The starting design was a 119-residue nanobody modelled against a bacterial plasmid stabilization system protein, where it sat across a mostly helical face and the edge of a strand.

Target sequence: MRIIWSPLAVESVTEIAEYISQDKPSAAEKWVDTIFSKVEQLKSSPALGRIVPEISNDKFRELIYGNYRVIYRIEQSQISILTIRHGKQILPVEEIME

Starting nanobody: QLQLVESGGGLVQPGGSLRLSCEASGFTVSTTGTGWYRQAPGKQRELVAFILIKSHILYADSVKGRFTISRDNAKNTVYLQMNSLRPEDTAIYYCAAYMLRRGPFNTYWGKGTPVTVSS

Structure prediction before any mutation:
Amino acid sequence: MRIIWSPLAVESVTEIAEYISQDKPSAAEKWVDTIFSKVEQLKSSPALGRIVPEISNDKFRELIYGNYRVIYRIEQSQISILTIRHGKQILPVEEIME
Amino acid sequence: QLQLVESGGGLVQPGGSLRLSCEASGFTVSTTGTGWYRQAPGKQRELVAFILIKSHILYADSVKGRFTISRDNAKNTVYLQMNSLRPEDTAIYYCAAYMLRRGPFNTYWGKGTPVTVSS
């Protein structure tokens, strides 16, 4: 299956990576590499992530890395990376499900 | 005022090459996340290539090995070198920049430059 990055997801990775980089640049690069590696696994294992508890729909799943949630949707021929949120952030369910 | 101006689009045969340019004004490309998206008719806007932080680059799977993103800080310009073009690459290509500042996120989009790959 193909991975599609939404603009919001790219924006989220960029913001989080810059935040981490202000403290420790090498940690930001490692964090980004790990996120990309985990997302790559979805190509062969789309259901690897758990169902997003806020969205009782088995097409919406998340990968967890530390305090970060990678929110994605399983589609017919592709996987869309929708956003990346800190675990303490409120998930905007209505915007995500559009 | 922040502005992104794309150029370099056009009609090209399959297997051909194009180089897109995105000239920025009002901010410095070396200090912000910037890159390229595309939108084909009837499809959602999708990532092509993006420079995240410093030297970390994200490519869409469909363009890896064929497209190269780069930037020229002296010209405040981001480039997309597109090689081995296919009909599936036909889309409007948009430059985007993410301003990471105090307050709401601001995403800035260019007007787009159309690319058509056909015989």
């Amino acid at each position: 299956m193909r991975i599609i990055w939404s603009p919001l997801a790219v924006e989220s990775v960029t913001e989080i990576a810059e935040y981490i980089s202000q403290d420790k640049p090498s940690a930001a690069e490692k964090w980004v590499d790990t996120i990309f590696s985990k997302v790559e696994q979805l190509k062969s294992s789309p259901a690897l992530g758990r169902i997003v508890p806020e969205i009782s729909n088995d097409k919406f799943r998340e990968l967890i890395y530390g305090n970060y949630r990678v929110i994605y949707r399983i589609e017919q021929s592709q996987i869309s990376i929708l956003t990346i949120r800190h675990g303490k952030q409120i998930l905007p369910v209505e915007e995500i499900m559009e | 005022q922040l502005q992104l101006v794309e150029s370099g689009g056009g009609l090209v045969q399959p297997g051909g090459s194009l180089r897109l340019s995105c000239e920025a004004s009002g901010f410095t490309v070396s200090t912000t996340g910037t890159g390229w998206y595309r939108q084909a008719p009837g499809k959602q806007r999708e990532l092509v290539a993006f420079i995240l932080i410093k030297s970390h680059i994200l490519y869409a799977d469909s363009v890896k090995g064929r497209f190269t993103i780069s930037r020229d800080n002296a010209k405040n310009t981001v480039y997309l070198q597109m090689n081995s073009l296919r009909p599936e690459d036909t889309a409007i290509y948009y430059c985007a920049a993410y301003m990471l500042r105090r307050g709401p996120f601001n995403t800035y989009w260019g007007k787009g430059t159309p690319v058509t790959v056909s015989s």

Numbering runs sequentially along each chain, with no antibody scheme. The binder's CDR2 covered a hydrophobic patch around target Val10, Val13, Val32 and Phe36. CDR3 lay along the target's Glu11, Thr14, Glu15 and Glu18, and the framework met its Trp5 and Pro7. All structures and binding outcomes here are computer predictions, not measurements.

## Mutant 1: Phe50 to Gln, His56 to Leu

In CDR2, Phe50 rested on target Val10, while His56 touched target Val32 and Phe36 and hydrogen-bonded to Asp33. Judged against the start, these swaps conferred greatly diminished predicted binding. No reliable pose emerged, so the contacts could not explain the drop, though losing an aromatic ring and a partner for Asp33 was a plausible cause.

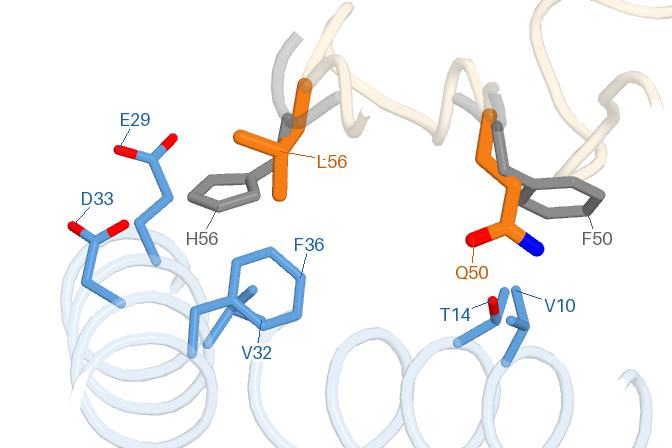
Phe50 to Gln and His56 to Leu laid onto the earlier pose, with old side chains gray, new ones orange, and target residues including Val10, Val32, Asp33 and Phe36 blue. Each close-up shows one of several predicted models, with close polar atoms joined by dashes; the text counts only contacts that most of the models share.

## Mutant 2: Ile53 to Asp, Tyr98 to Arg

Ile53 in CDR2 sat against target Ala17 and Ala28. Tyr98 in CDR3 covered target Val10, Glu11 and Thr14 and hydrogen-bonded to the Pro7 backbone. Carrying both swaps, the binder was predicted to bind far worse than the start. It too could not be placed with confidence. A charge against two alanines may have been costly, but neither swap was tested alone.

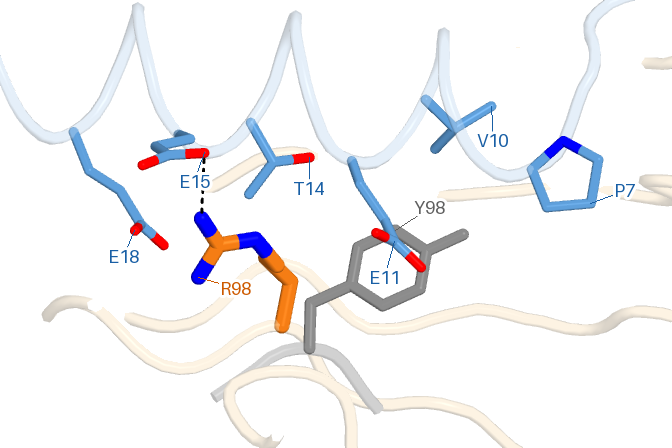
Tyr98 to Arg beside target Pro7, Val10, Glu11 and Thr14.

## Mutant 3: Leu52 to Ile, Leu100 to Arg

Leu52 in CDR2 touched target Val13, Thr14 and Phe36, and Leu100 in CDR3 leaned on target Thr14 and Glu18. With these swaps, the modelled complex appeared far more stable than the start, making this the best design so far.

Ile52 kept the Val13 contact, and Arg100 formed a salt bridge with target Glu15. The binder's Ile53 and His56 also gained contacts with target Glu29. A positive charge likely suited this acidic helix, though either swap could have driven the gain.

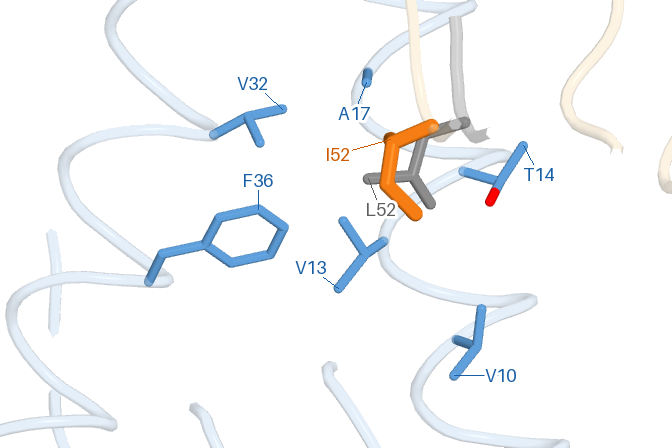
Leu52 to Ile among target Val13, Thr14 and Phe36.

## Mutant 4: Gly33 to Tyr, Arg100 to Ser

Gly33 in CDR1 only grazed target Thr14 and Glu18, and Arg100 paired with target Glu15. What these swaps did, basically, was reduce predicted binding relative to mutant 3. Tyr33 filled in against Thr14 and Glu18, and both new side chains hydrogen-bonded to Glu18. Those bonds may not have repaid the lost salt bridge, or the ring may have crowded the site.

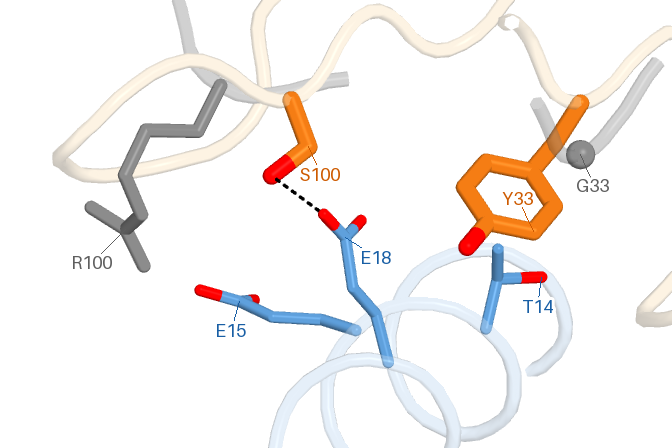
Gly33 to Tyr and Arg100 to Ser facing target Thr14, Glu15 and Glu18.

## Mutant 5: Gly33 to Arg

This swap changed only the glycine lying just off target Thr14 and Glu18. As for arginine there, it was predicted to make the binder hold the target far more loosely than mutant 3 did.

Arg33 reached both residues, but the binder's Arg100 lost its salt bridge, and its Tyr98 traded target Pro7 and Val10 for Glu15. Despite the complementary charge, bulk here seemed to disturb the neighbours.

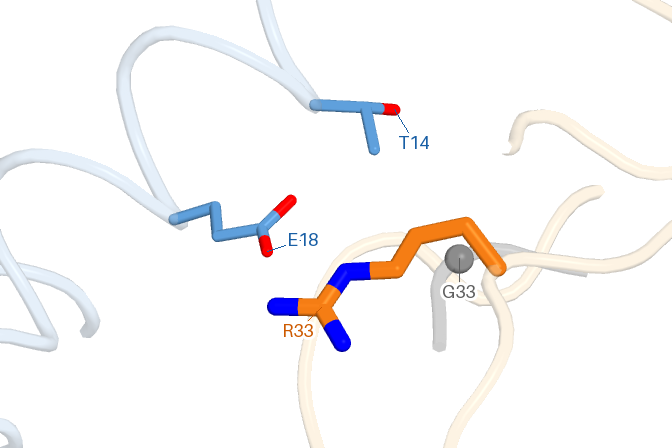
Gly33 to Arg next to target Thr14 and Glu18.

## Mutant 6: Ile52 to Phe, Leu58 to Ile

Ile52 touched target Val13, and Leu58, further along CDR2, lay on target Trp5 and Phe36. Judged against mutant 3, the pair conferred essentially no change in predicted binding and was not kept. Phe52 added target Val10 and Phe36, and Ile58 also reached Val10. However, the binder's Leu47 lost Trp5 and Val10, so the packing was probably just redistributed.

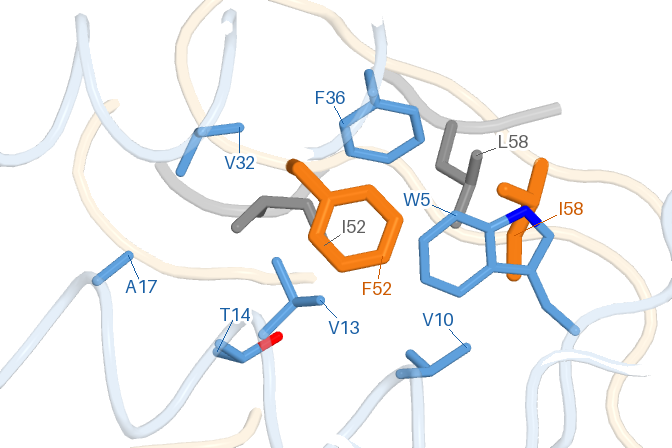
Ile52 to Phe and Leu58 to Ile with target Trp5, Val10, Val13 and Phe36.

## Mutant 7: Ile57 to Val

Ile57 in CDR2 made only glancing contact with target Phe36. Carrying valine, the binder was expected to bind like mutant 3, which remained the best design so far. Val57 was equally peripheral, so the missing methyl group presumably mattered little.

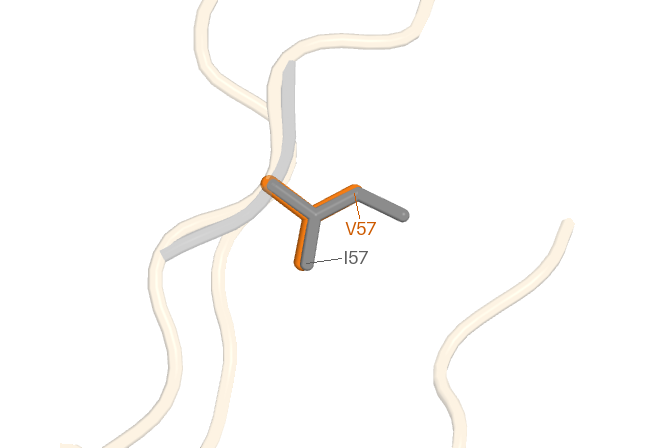
Ile57 to Val, with no target residue near enough to draw.

## Mutant 8: His56 to Lys, Phe105 to Tyr

His56 lay against target Glu29, Val32 and Asp33, hydrogen-bonding to Asp33 and the Glu29 backbone. Phe105 in CDR3 spanned target Glu11, Thr14, Glu15 and Glu18. With both swaps, the computed complex appeared more stable than mutant 3, and this became the best design so far.

Lys56 formed a salt bridge with Asp33, and Tyr105 hydrogen-bonded to Glu18. The binder's Tyr98 left target Pro7 and Val10 and bonded to Glu15. Each swap gave an acid a suitable partner, so either or both may have helped.

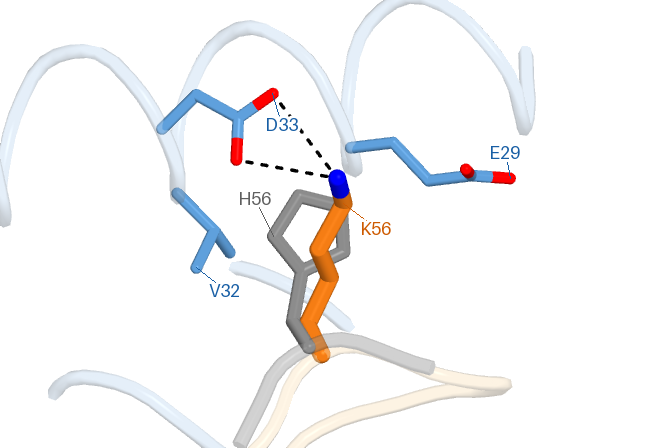
His56 to Lys beside target Glu29, Val32 and Asp33.

## Mutant 9: Ile52 to Tyr, Thr107 to Lys

Ile52 now touched target Val13 and Thr14, and Thr107 in CDR3 hydrogen-bonded to target Glu11. The net effect was to cut predicted binding sharply from mutant 8.

Tyr52 added target Phe36 and Lys107 made a salt bridge with Glu11, but the binder's Tyr98 and Tyr105 lost their hydrogen bonds to target Glu15 and Glu18. The larger side chains may have unsettled CDR3.

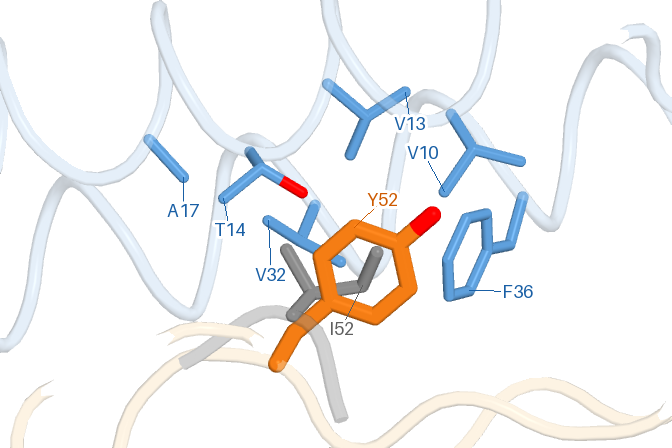
Ile52 to Tyr near target Val13, Thr14 and Phe36.

## Mutant 10: Ile53 to Glu, Tyr98 to Phe

Ile53 nestled among target Ala17, Ala28 and Glu29. Tyr98 lay along target Glu11, Thr14 and Glu15, hydrogen-bonding to the last. For this pair, the prediction was much looser binding than mutant 8.

Glu53 left its patch to hydrogen-bond with target Ser21, while Phe98 kept the packing without the hydrogen bond. An acid was probably a poor match for two alanines and a glutamate, though the lost hydroxyl could also have counted.

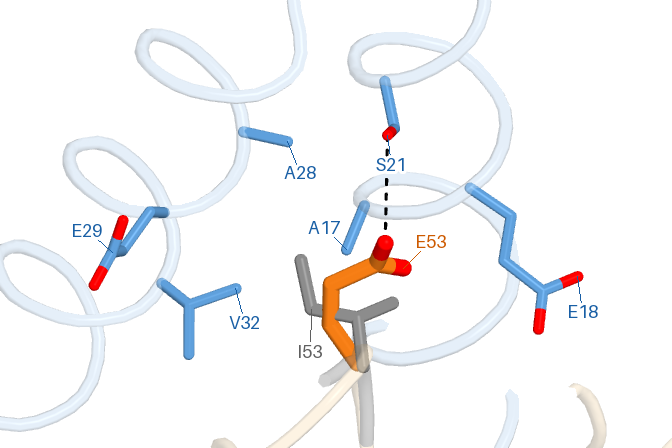
Ile53 to Glu with target Ala17, Ser21, Ala28 and Glu29.

## Mutant 11: Ile52 to Tyr, Leu58 to Phe

Ile52 met target Val13 and Thr14, and Leu58 met target Trp5 and Phe36. Judged against mutant 8, the two aromatics conferred diminished predicted binding.

The binder shifted, putting Tyr52 on target Ala17, Glu29 and Val32, and Phe58 on Val32 and Phe36. Its Ile53 lost its usual contacts, suggesting that the rings did not fit the earlier seating.

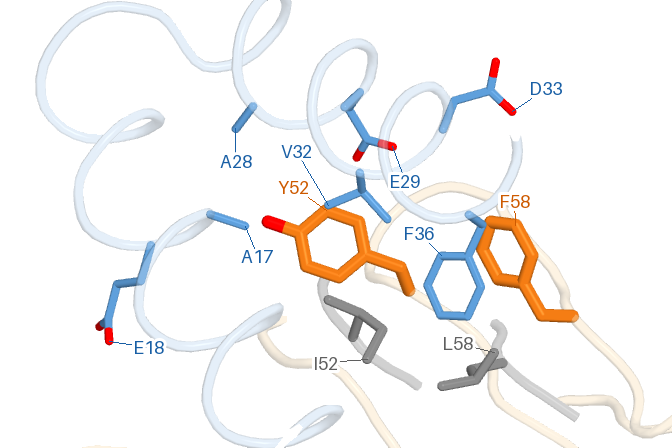
Ile52 to Tyr and Leu58 to Phe with target Ala17, Glu29, Val32 and Phe36.

## Mutant 12: Ile53 to Met, Tyr98 to Met

Again, Ile53 started on target Ala17, Ala28 and Glu29, and Tyr98 on target Glu11, Thr14 and Glu15. Carrying two methionines, the binder was predicted to bind worse than mutant 8.

Met53 kept the same partners, while Met98 reached target Val10 but gave up the Glu15 hydrogen bond. Elsewhere, binder Arg100 bridged to Glu15 and Lys56 lost packing against target Asp33. These mixed changes offered no clear explanation.

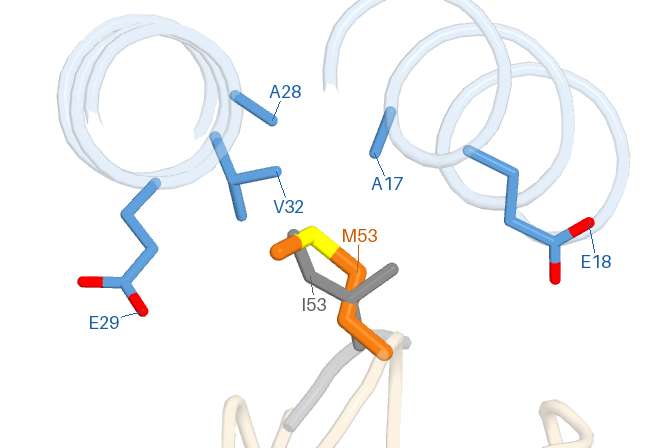
Ile53 to Met among target Ala17, Ala28 and Glu29.

## Mutant 13: Tyr98 to Asn

This swap removed the ring that lay along target Glu11 and Thr14 and hydrogen-bonded to Glu15. With asparagine, the modelled complex appeared more stable than mutant 8, and it took over as the best design so far.

Asn98 still touched Glu11 and Thr14 and now hydrogen-bonded to Thr14. The binder's Arg100 regained the Glu15 salt bridge, absent in mutant 8, and its Leu47 returned to target Trp5. The small polar side chain likely made room while supplying a bond of its own.

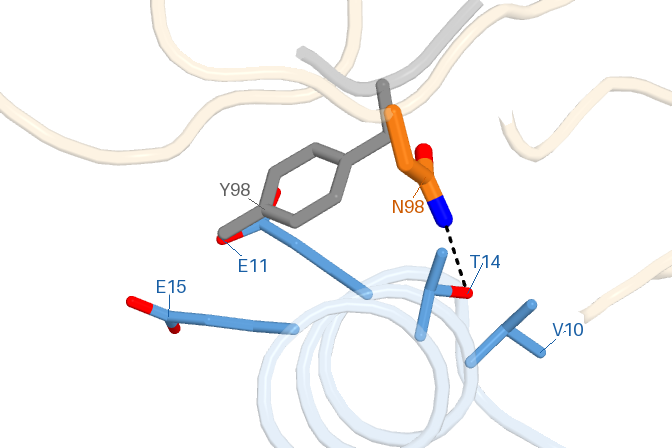
Tyr98 to Asn beside target Glu11, Thr14 and Glu15.

## Mutant 14: Ile53 to Leu, Leu58 to Ile

Ile53 contacted target Ala17, Ala28 and Glu29, and Leu58 contacted target Trp5 and Phe36. Exchanging these isomers basically left predicted binding as it was, so mutant 13 stayed. Leu53 added target Glu18, while Ile58 let go of Trp5. Similar size and hydrophobicity probably made the exchange tolerable.

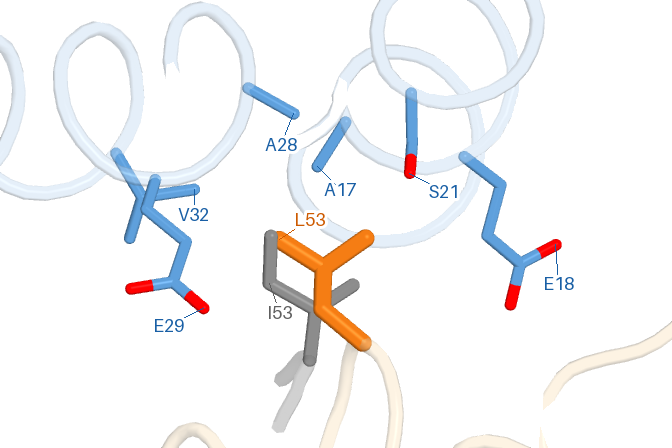
Ile53 to Leu near target Ala17, Glu18, Ala28 and Glu29.

## Mutant 15: Ile53 to Tyr, Thr107 to Asn

Ile53 occupied the same alanine patch, and Thr107 held target Glu11 through backbone and side-chain hydrogen bonds. On this binder, the swaps were predicted to give far looser binding than mutant 13.

Tyr53 extended to target Ser21, and Asn107 kept only the backbone hydrogen bond. The binder's Asn98 lost its bond to Thr14, and its Arg100 lost the salt bridge. Bulk at 53, a poorer fit at 107, or both may have disturbed that network.

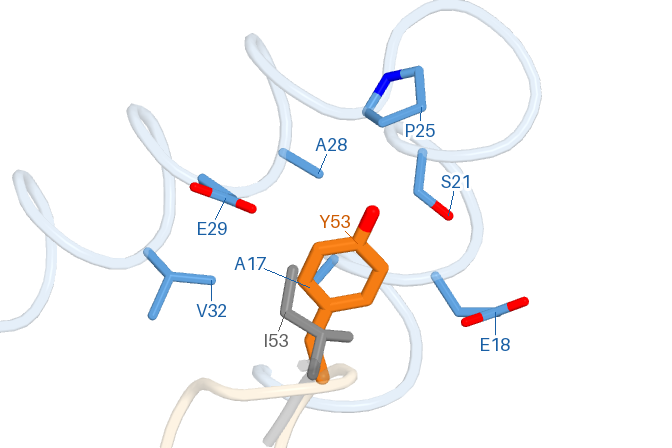
Ile53 to Tyr with target Ala17, Ser21, Ala28 and Glu29.

## Mutant 16: Arg100 to Tyr

Arg100 formed the salt bridge with target Glu15. Judged against mutant 13, tyrosine conferred no real change in predicted binding and was not carried forward. Tyr100 hydrogen-bonded to the same glutamate, suggesting that a long neutral donor could stand in for the charge.

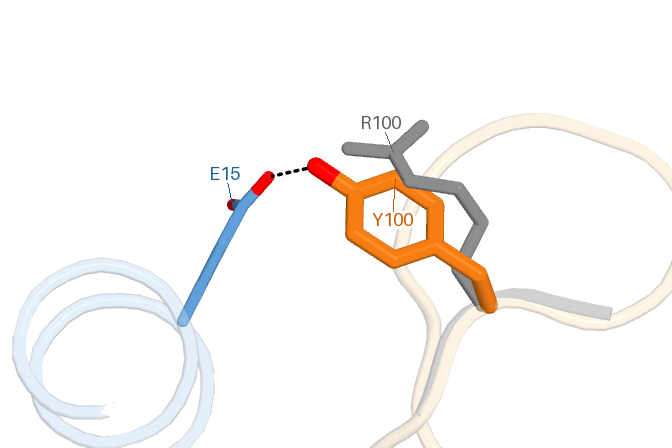
Arg100 to Tyr facing target Glu15.

## The resulting design

Mutant 13 was the best overall, with predicted binding far better than the start and a confidently modelled interface. It carried Leu52 to Ile, His56 to Lys, Tyr98 to Asn, Leu100 to Arg and Phe105 to Tyr.

Final sequence: QLQLVESGGGLVQPGGSLRLSCEASGFTVSTTGTGWYRQAPGKQRELVAFIIIKSKILYADSVKGRFTISRDNAKNTVYLQMNSLRPEDTAIYYCAANMRRRGPYNTYWGKGTPVTVSS

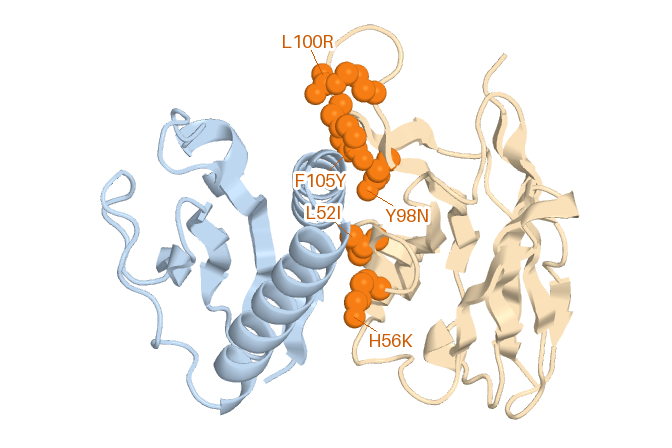
The whole final complex, with the target pale blue, the binder pale orange and side chains that differ from the start as orange spheres.

The predictions favored a hydrophobic centre with moderately sized side chains at binder positions 52, 53 and 58. Ile52 met target Val13, Ile or Leu at 53 covered Ala17 and Ala28, and Leu or Ile at 58 covered Phe36. Beside them, the binder's Tyr37, Leu47, Phe50 and Trp109 lay over target Trp5, Pro7 and Val10.

Around that centre, they favored well-placed polar partners: binder Lys56 for target Asp33, Asn98 for Thr14, Arg or Tyr at 100 for Glu15, Tyr105 for Glu18, and Thr107 for Glu11. Of the retained swaps, only Asn98 showed its benefit in isolation.

They disfavored large replacements for binder Gly33. On the less certain evidence of paired swaps, they also disfavored an acid or tyrosine at 53, tyrosine at 52, and the replacements tried for Phe50 and Thr107. Extra contacts, even a salt bridge, tended not to improve predicted binding when neighbouring residues lost theirs.